# Mutations at the interface of a nanobody with glycine cleavage system H protein

## Sequences and site

Target, a eukaryotic glycine cleavage system H protein: MQCEDEITIGISSYAQENLGDVVYVSLPQVGDTVKEKDVIGEVESVKATSNVYSPVDGTVSAVNENLKDEPGLVNQSPEEKGWLIKVKCSEIPKGLMDEAAYKKFLE

Starting nanobody: QVQLVESGGGLVQVGGSLRLSCVVSGSGSSLLNVGWYRQAPGKRREMVADIHGGSLLIYAGSVKGRFTISRDNAKKTSYLQMNNVKPEDTGVYYCRLYYGGDYWGQGTQVTVSS

This is the structural model for those sequences.
Amino acid sequence: MQCEDEITIGISSYAQENLGDVVYVSLPQVGDTVKEKDVIGEVESVKATSNVYSPVDGTVSAVNENLKDEPGLVNQSPEEKGWLIKVKCSEIPKGLMDEAAYKKFLE
Amino acid sequence: QVQLVESGGGLVQVGGSLRLSCVVSGSGSSLLNVGWYRQAPGKRREMVADIHGGSLLIYAGSVKGRFTISRDNAKKTSYLQMNNVKPEDTGVYYCRLYYGGDYWGQGTQVTVSS
Repeated sequence: MQCEDEITIGISSYAQENLGDVVYVSLPQVGDTVKEKDVIGEVESVKATSNVYSPVDGTVSAVNENLKDEPGLVNQSPEEKGWLIKVKCSEIPKGLMDEAAYKKFLE
Repeated sequence: QVQLVESGGGLVQVGGSLRLSCVVSGSGSSLLNVGWYRQAPGKRREMVADIHGGSLLIYAGSVKGRFTISRDNAKKTSYLQMNNVKPEDTGVYYCRLYYGGDYWGQGTQVTVSS
């Protein structure tokens, strides 16, 4: 099963509430190749800095340039204006890798 | 064992709205990685929306701004809110859970009529 379209990646409303007020967002460059679990950016809030990990393999097709000037859009409009990147993905998400716990669950 | 049951499909007119539900049951199940996929006749199954690790939202470009994925952890239910539906949204919609295994529901048919 393959991902054949451009996808839009953002932070859930739950995640932005836990982060607090976002003051800075670092994003990749258009054209970057990413793999699942690569660090593709950072979100800095008044509380902490958190890495953003790619959920998929693919190529970055767009980044939200508005977040350079208005990082608070991540808080104010996480579902609409606060998106982070768009990716031309090659495969659907495979999951978080805790290999030991994952294997034990499958046993 | 983990089981996923989709509901809420049916006939909807172009421009209308429909909400799909996916109830997850089974010991040890978690909505950490939950998604919605669809398959139109003659096409491959495609990702529609996904919650990855509880913190990232992923939307296919064709549905961004029209569909919203959500979850209610207490009810072990994921929702797909479909607004402003188009004929190309017609297909069988599948719920997927992919943490501690890769699980799929049986699907619910959505048909968009003009």

In the starting model, the nanobody's CDR2 and the framework after it pair backbone to backbone with target Glu6, Thr8, Gly10 and Ser12. CDR3 lies against the target loop from Pro93 to Gly95, and other framework residues meet the target's N-terminus.

All structures and effects on binding are computed, and none is measured. Residues are numbered sequentially along each chain, without an antibody scheme. Each candidate carries one nanobody mutation and is compared with the template, the best design so far.

## The CDR2 edge and CDR3

Changing leucine 56 to glutamine in CDR2 greatly reduces predicted binding. The leucine packs against target Ile9 and Pro55, whereas the candidate cannot be placed reliably on the target. A flexible, polar amide probably suits this nonpolar patch poorly.

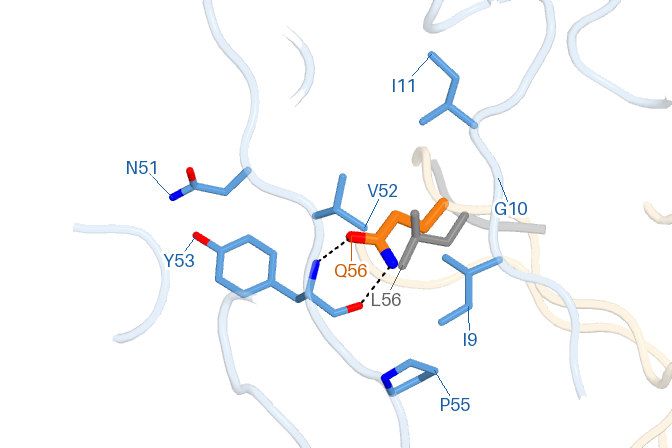
Leucine 56 to glutamine near target Ile9 and Pro55, with the old side chain gray, the new one orange and target residues blue. These views use one predicted model apiece and draw its polar contacts as dashes; a bond that most other predictions lack is treated as absent in the text.

With tyrosine 98 to valine in CDR3, the candidate scores far below the template. The tyrosine lies across target Pro93, Lys94 and Gly95, a loop that a short, branched side chain may be unable to cover. No dependable complex emerges.

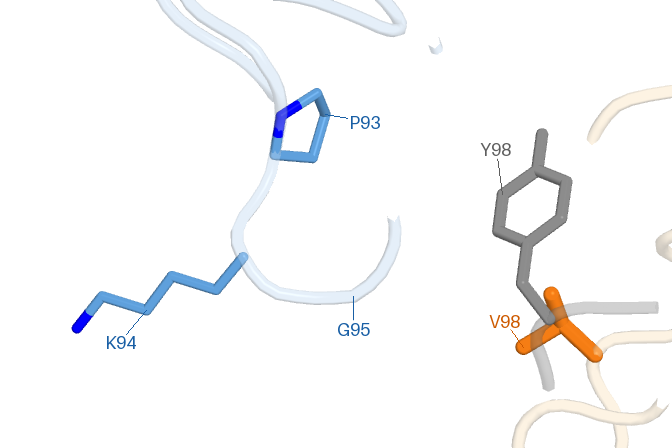
Tyrosine 98 to valine beside target Pro93, Lys94 and Gly95.

Glycine 54 to alanine, in CDR2, is predicted to diminish binding sharply. The glycine backbone hydrogen-bonds to target Ser12, while the mutant's placement is uncertain. The turn may need a conformation that glycine adopts most easily, or lack room for a methyl group.

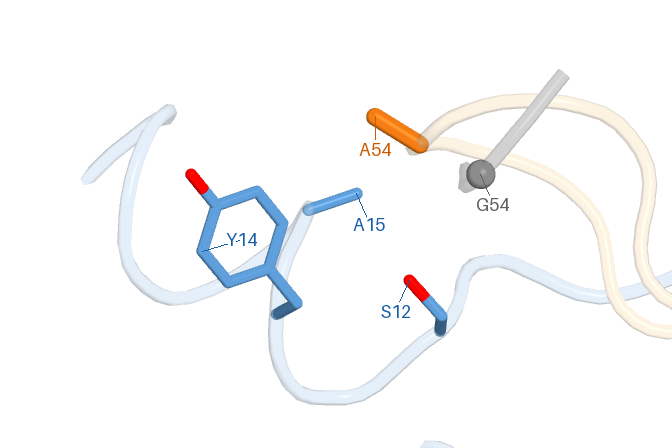
Glycine 54 to alanine, overlaid on the template's pose, near target Ser12, Tyr14 and Ala15.

At the end of CDR2, tyrosine 59 to arginine strongly reduces predicted binding. The tyrosine pairs its backbone with target Thr8 and hydrogen-bonds to target Glu79. Arginine could in principle complement that glutamate, yet it yields no reliable complex.

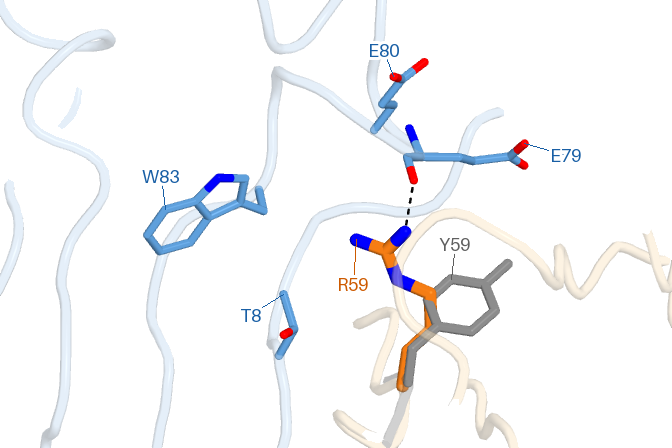
Tyrosine 59 to arginine near target Thr8, Glu79 and Glu80.

Tyrosine 59 to serine also scores far below the template. Serine keeps a hydroxyl but has much less reach toward target Glu79, and the docking is again uncertain. Together, these candidates suggest that the position needs a polar group presented on a rigid ring.

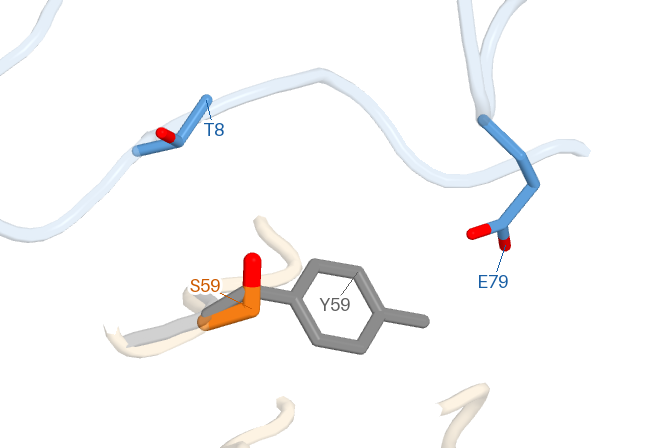
Tyrosine 59 to serine, overlaid on the template's pose, with target Thr8 and Glu79.

Leucine 56 to tyrosine is predicted to boost binding greatly and becomes the template. Where leucine meets target Ile9 and Pro55, the ring packs against target Ile11, Tyr53, Pro55 and Phe105, and the residue hydrogen-bonds to the Tyr53 backbone. Broader nonpolar coverage with a polar anchor likely explains the gain. Elsewhere, nanobody His52 gains packing on target Glu36, and nanobody Arg44 stops packing on target Gln2.

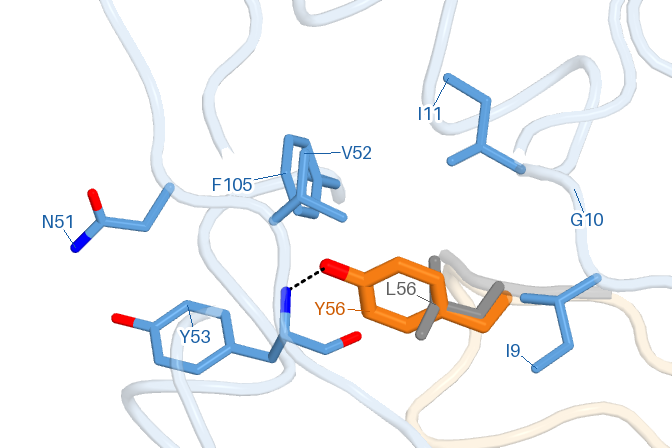
Leucine 56 to tyrosine among target Ile9, Ile11, Tyr53 and Phe105.

## Loops facing the target's C-terminal region

Predicted binding falls steeply with glycine 53 to tryptophan in CDR2. The glycine only grazes target Tyr102, and the candidate has no well-defined position on the target. The bulky indole probably cannot fit without displacing the loop.

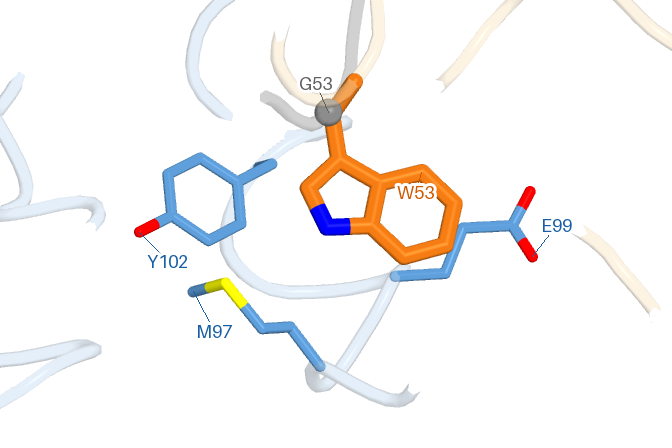
Glycine 53 to tryptophan near target Met97, Glu99 and Tyr102.

Tyrosine 98 to phenylalanine scores far below the template. The nanobody docks differently, with the ring against target Asp38 instead of Pro93, Lys94 and Gly95. Only a hydroxyl is removed, and it has no evident hydrogen bond, so the contacts do not explain this sensitivity.

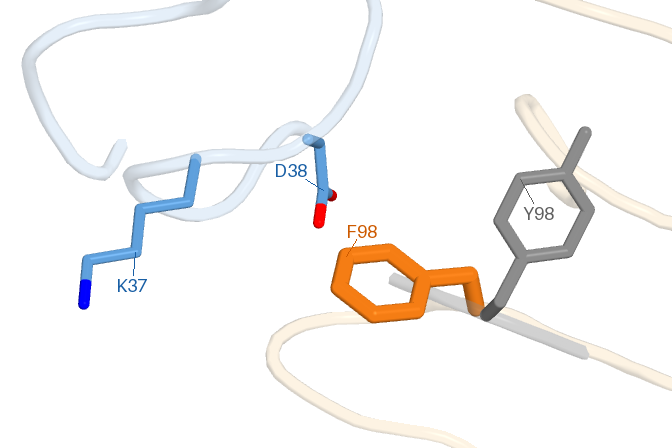
Tyrosine 98 to phenylalanine near target Lys37 and Asp38, with the template laid onto the new pose.

In CDR1, leucine 32 to glutamate greatly diminishes predicted binding. Leucine packs on target Glu99, but the glutamate finds no stable partner, plausibly because the like charges repel. Nanobody His52 also loses its packing on target Glu36 and its hydrogen bond to Tyr102, and the salt bridge from nanobody Arg44 to target Glu4 disappears.

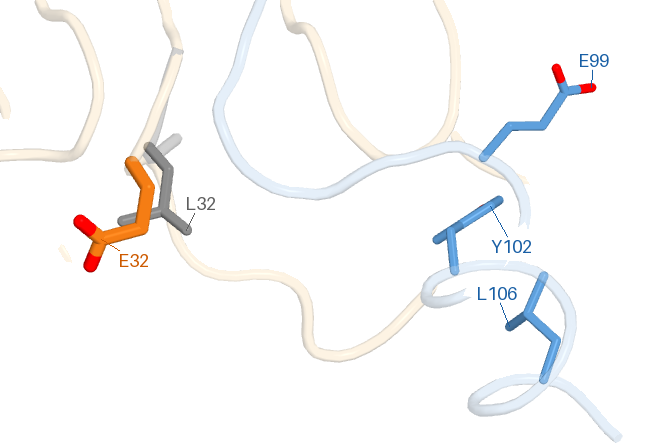
Leucine 32 to glutamate near target Glu99, Tyr102 and Leu106.

## The CDR2 strand and its surroundings

Predicted binding is improved by isoleucine 58 to leucine in CDR2, and this mutation joins Tyr56 in the template. Leucine keeps the packing on target Ile7 and Pro55 but gives up Ile9, while nanobody Tyr99 gains a hydrogen bond to the backbone of target Glu99. The local contacts do not explain the gain, though the differently branched side chain may let the nanobody settle more favorably.

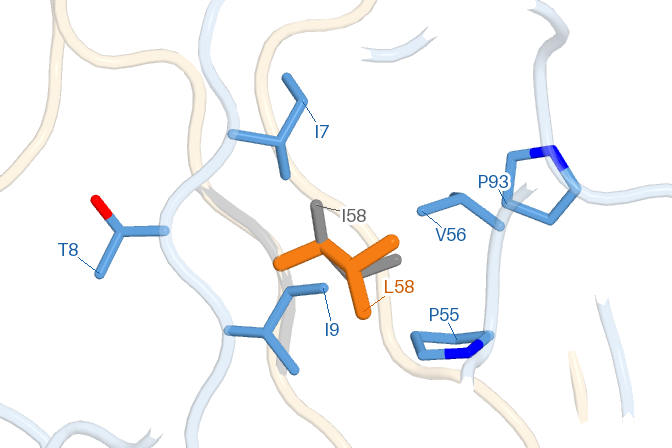
Isoleucine 58 to leucine among target Ile7, Ile9 and Pro55.

Next door, leucine 57 to threonine scores below the template. Backbone pairing with target Gly10 and packing on Ser12 persist, but the shorter side chain leaves Ile11 and Glu79, which probably accounts for the decline. Although nanobody His52 gains a hydrogen bond to target Glu36, nanobody Met47, Tyr56 and Tyr99 lose contacts with target Ile92, Ile11 and Glu99, respectively.

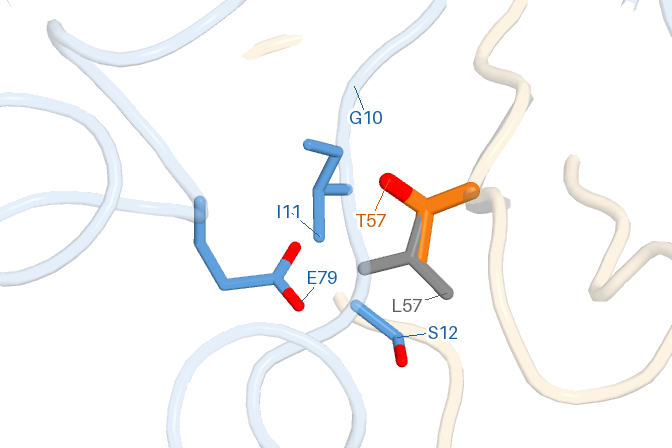
Leucine 57 to threonine beside target Gly10, Ile11, Ser12 and Glu79.

Tyrosine 98 to serine reduces predicted binding by a wide margin. Serine leaves target Pro93 and only skims Lys94 and Gly95, and nanobody Met47 parts from target Ile92. New contacts from nanobody Leu32 to target Tyr102 and from His52 to target Glu36 do not compensate. Since neither a ring nor a hydroxyl alone suffices, the whole tyrosine appears to matter.

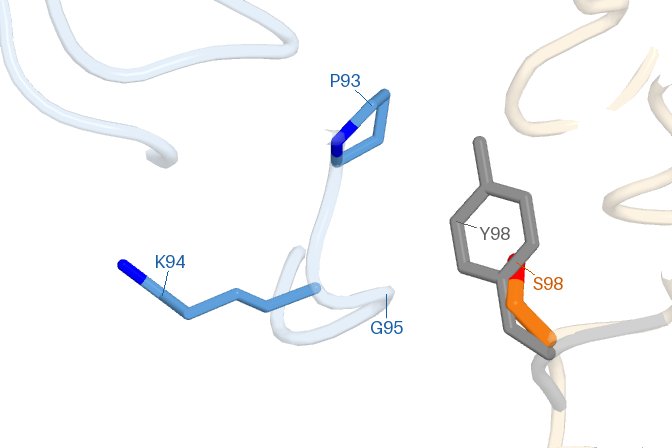
Tyrosine 98 to serine beside target Pro93, Lys94 and Gly95.

Glycine 53 to valine is predicted to diminish binding. Valine packs on target Tyr102, which glycine scarcely reaches, but nanobody His52 loses its hydrogen bond and packing there, and nanobody Ser55 leaves target Phe105. As with tryptophan, added bulk seems to crowd out the neighbors.

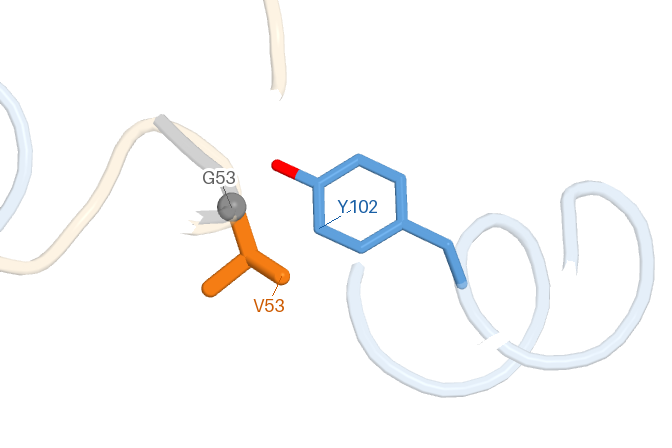
Glycine 53 to valine against target Tyr102.

The candidate with leucine 58 to histidine scores far below the template. Leucine's packing on target Ile7 and Pro55 gives way to an unreliable model of the complex. A polar imidazole is probably a poor match for a site that accepts both aliphatic residues tested.

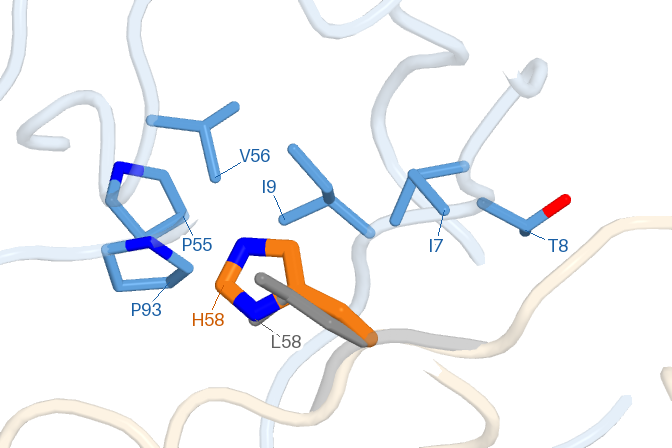
Leucine 58 to histidine, overlaid on the template's pose, near target Ile7, Ile9 and Pro55.

Reverting tyrosine 56 to leucine greatly reduces predicted binding. Leucine returns to target Ile9 and Pro55, giving up the packing on Ile11, Tyr53 and Phe105 and the hydrogen bond to the Tyr53 backbone. Nanobody Leu57 also leaves target Ile11. The tyrosine's advantage therefore holds with Leu58 present.

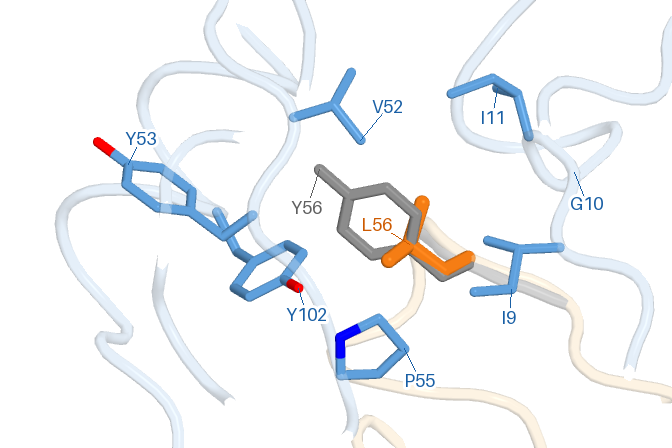
Tyrosine 56 to leucine among target Ile9, Ile11, Tyr53 and Pro55.

## Around target Glu99 and Tyr102

In CDR3, tyrosine 99 to aspartate is predicted to diminish binding severely. The hydrogen bond to the backbone of target Glu99 is replaced by a close approach of like charges, so repulsion is a likely cause. Nanobody Asn33 also loses its hydrogen bond to target Tyr102, and nanobody Arg96 its packing on target Ile92.

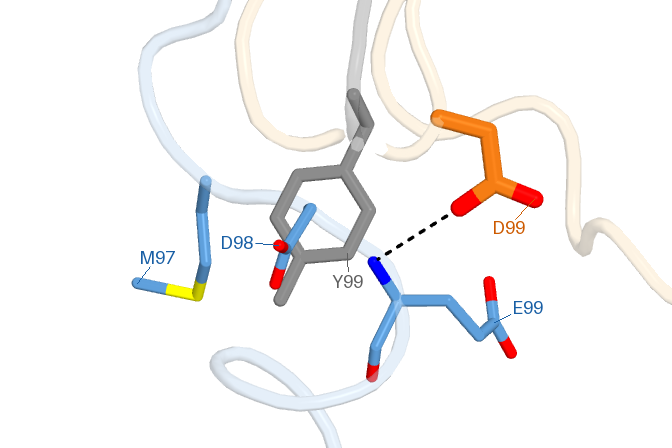
Tyrosine 99 to aspartate near target Met97, Asp98 and Glu99.

Asparagine 33 to methionine, in CDR1, scores far below the template. Asparagine packs on and hydrogen-bonds to target Tyr102, whereas methionine meets target Leu96 instead. Nanobody His52 detaches from Tyr102 as well, and nanobody Ser55 from target Phe105, suggesting that the small amide helps organize this cluster.

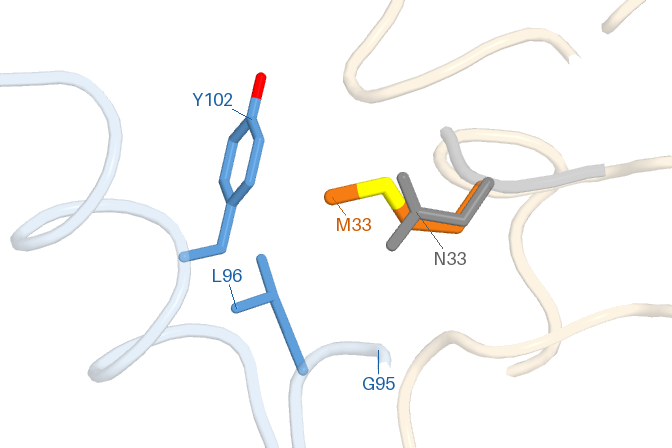
Asparagine 33 to methionine near target Gly95, Leu96 and Tyr102.

## The resulting complex

The best design combines leucine 56 to tyrosine with isoleucine 58 to leucine. It scores far above the starting nanobody, and its interface is modelled with confidence.

Its sequence: QVQLVESGGGLVQVGGSLRLSCVVSGSGSSLLNVGWYRQAPGKRREMVADIHGGSYLLYAGSVKGRFTISRDNAKKTSYLQMNNVKPEDTGVYYCRLYYGGDYWGQGTQVTVSS

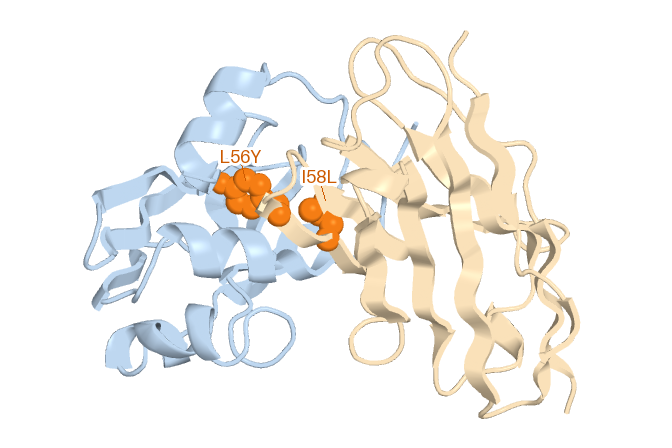
The whole complex, with the target pale blue, the nanobody pale orange and the side chains that differ from the start as orange spheres.

## What the target favors

The predictions favor a CDR2 that pairs with the target backbone from Thr8 to Ser12 and covers the adjacent nonpolar surface. On the nanobody, this means tyrosine at 56 to reach target Ile11, Tyr53 and Phe105, leucine at 57 against target Ile11 and Glu79, leucine at 58 against target Ile7 and Pro55, and tyrosine at 59 to hydrogen-bond with target Glu79. Glycine is preferred at 53 and 54.

Outside CDR2, they favor tyrosine at 98 across target Pro93 to Gly95, a small polar asparagine at 33 against target Tyr102, and uncharged leucine and tyrosine at 32 and 99 beside target Glu99. The framework contacts are untested.

The changes to avoid, according to these predictions, are added bulk in the CDR2 turn, polar replacements for the leucines at 57 and 58, loss of the tyrosine at 56, 59 or 98, and negative charge near target Glu99.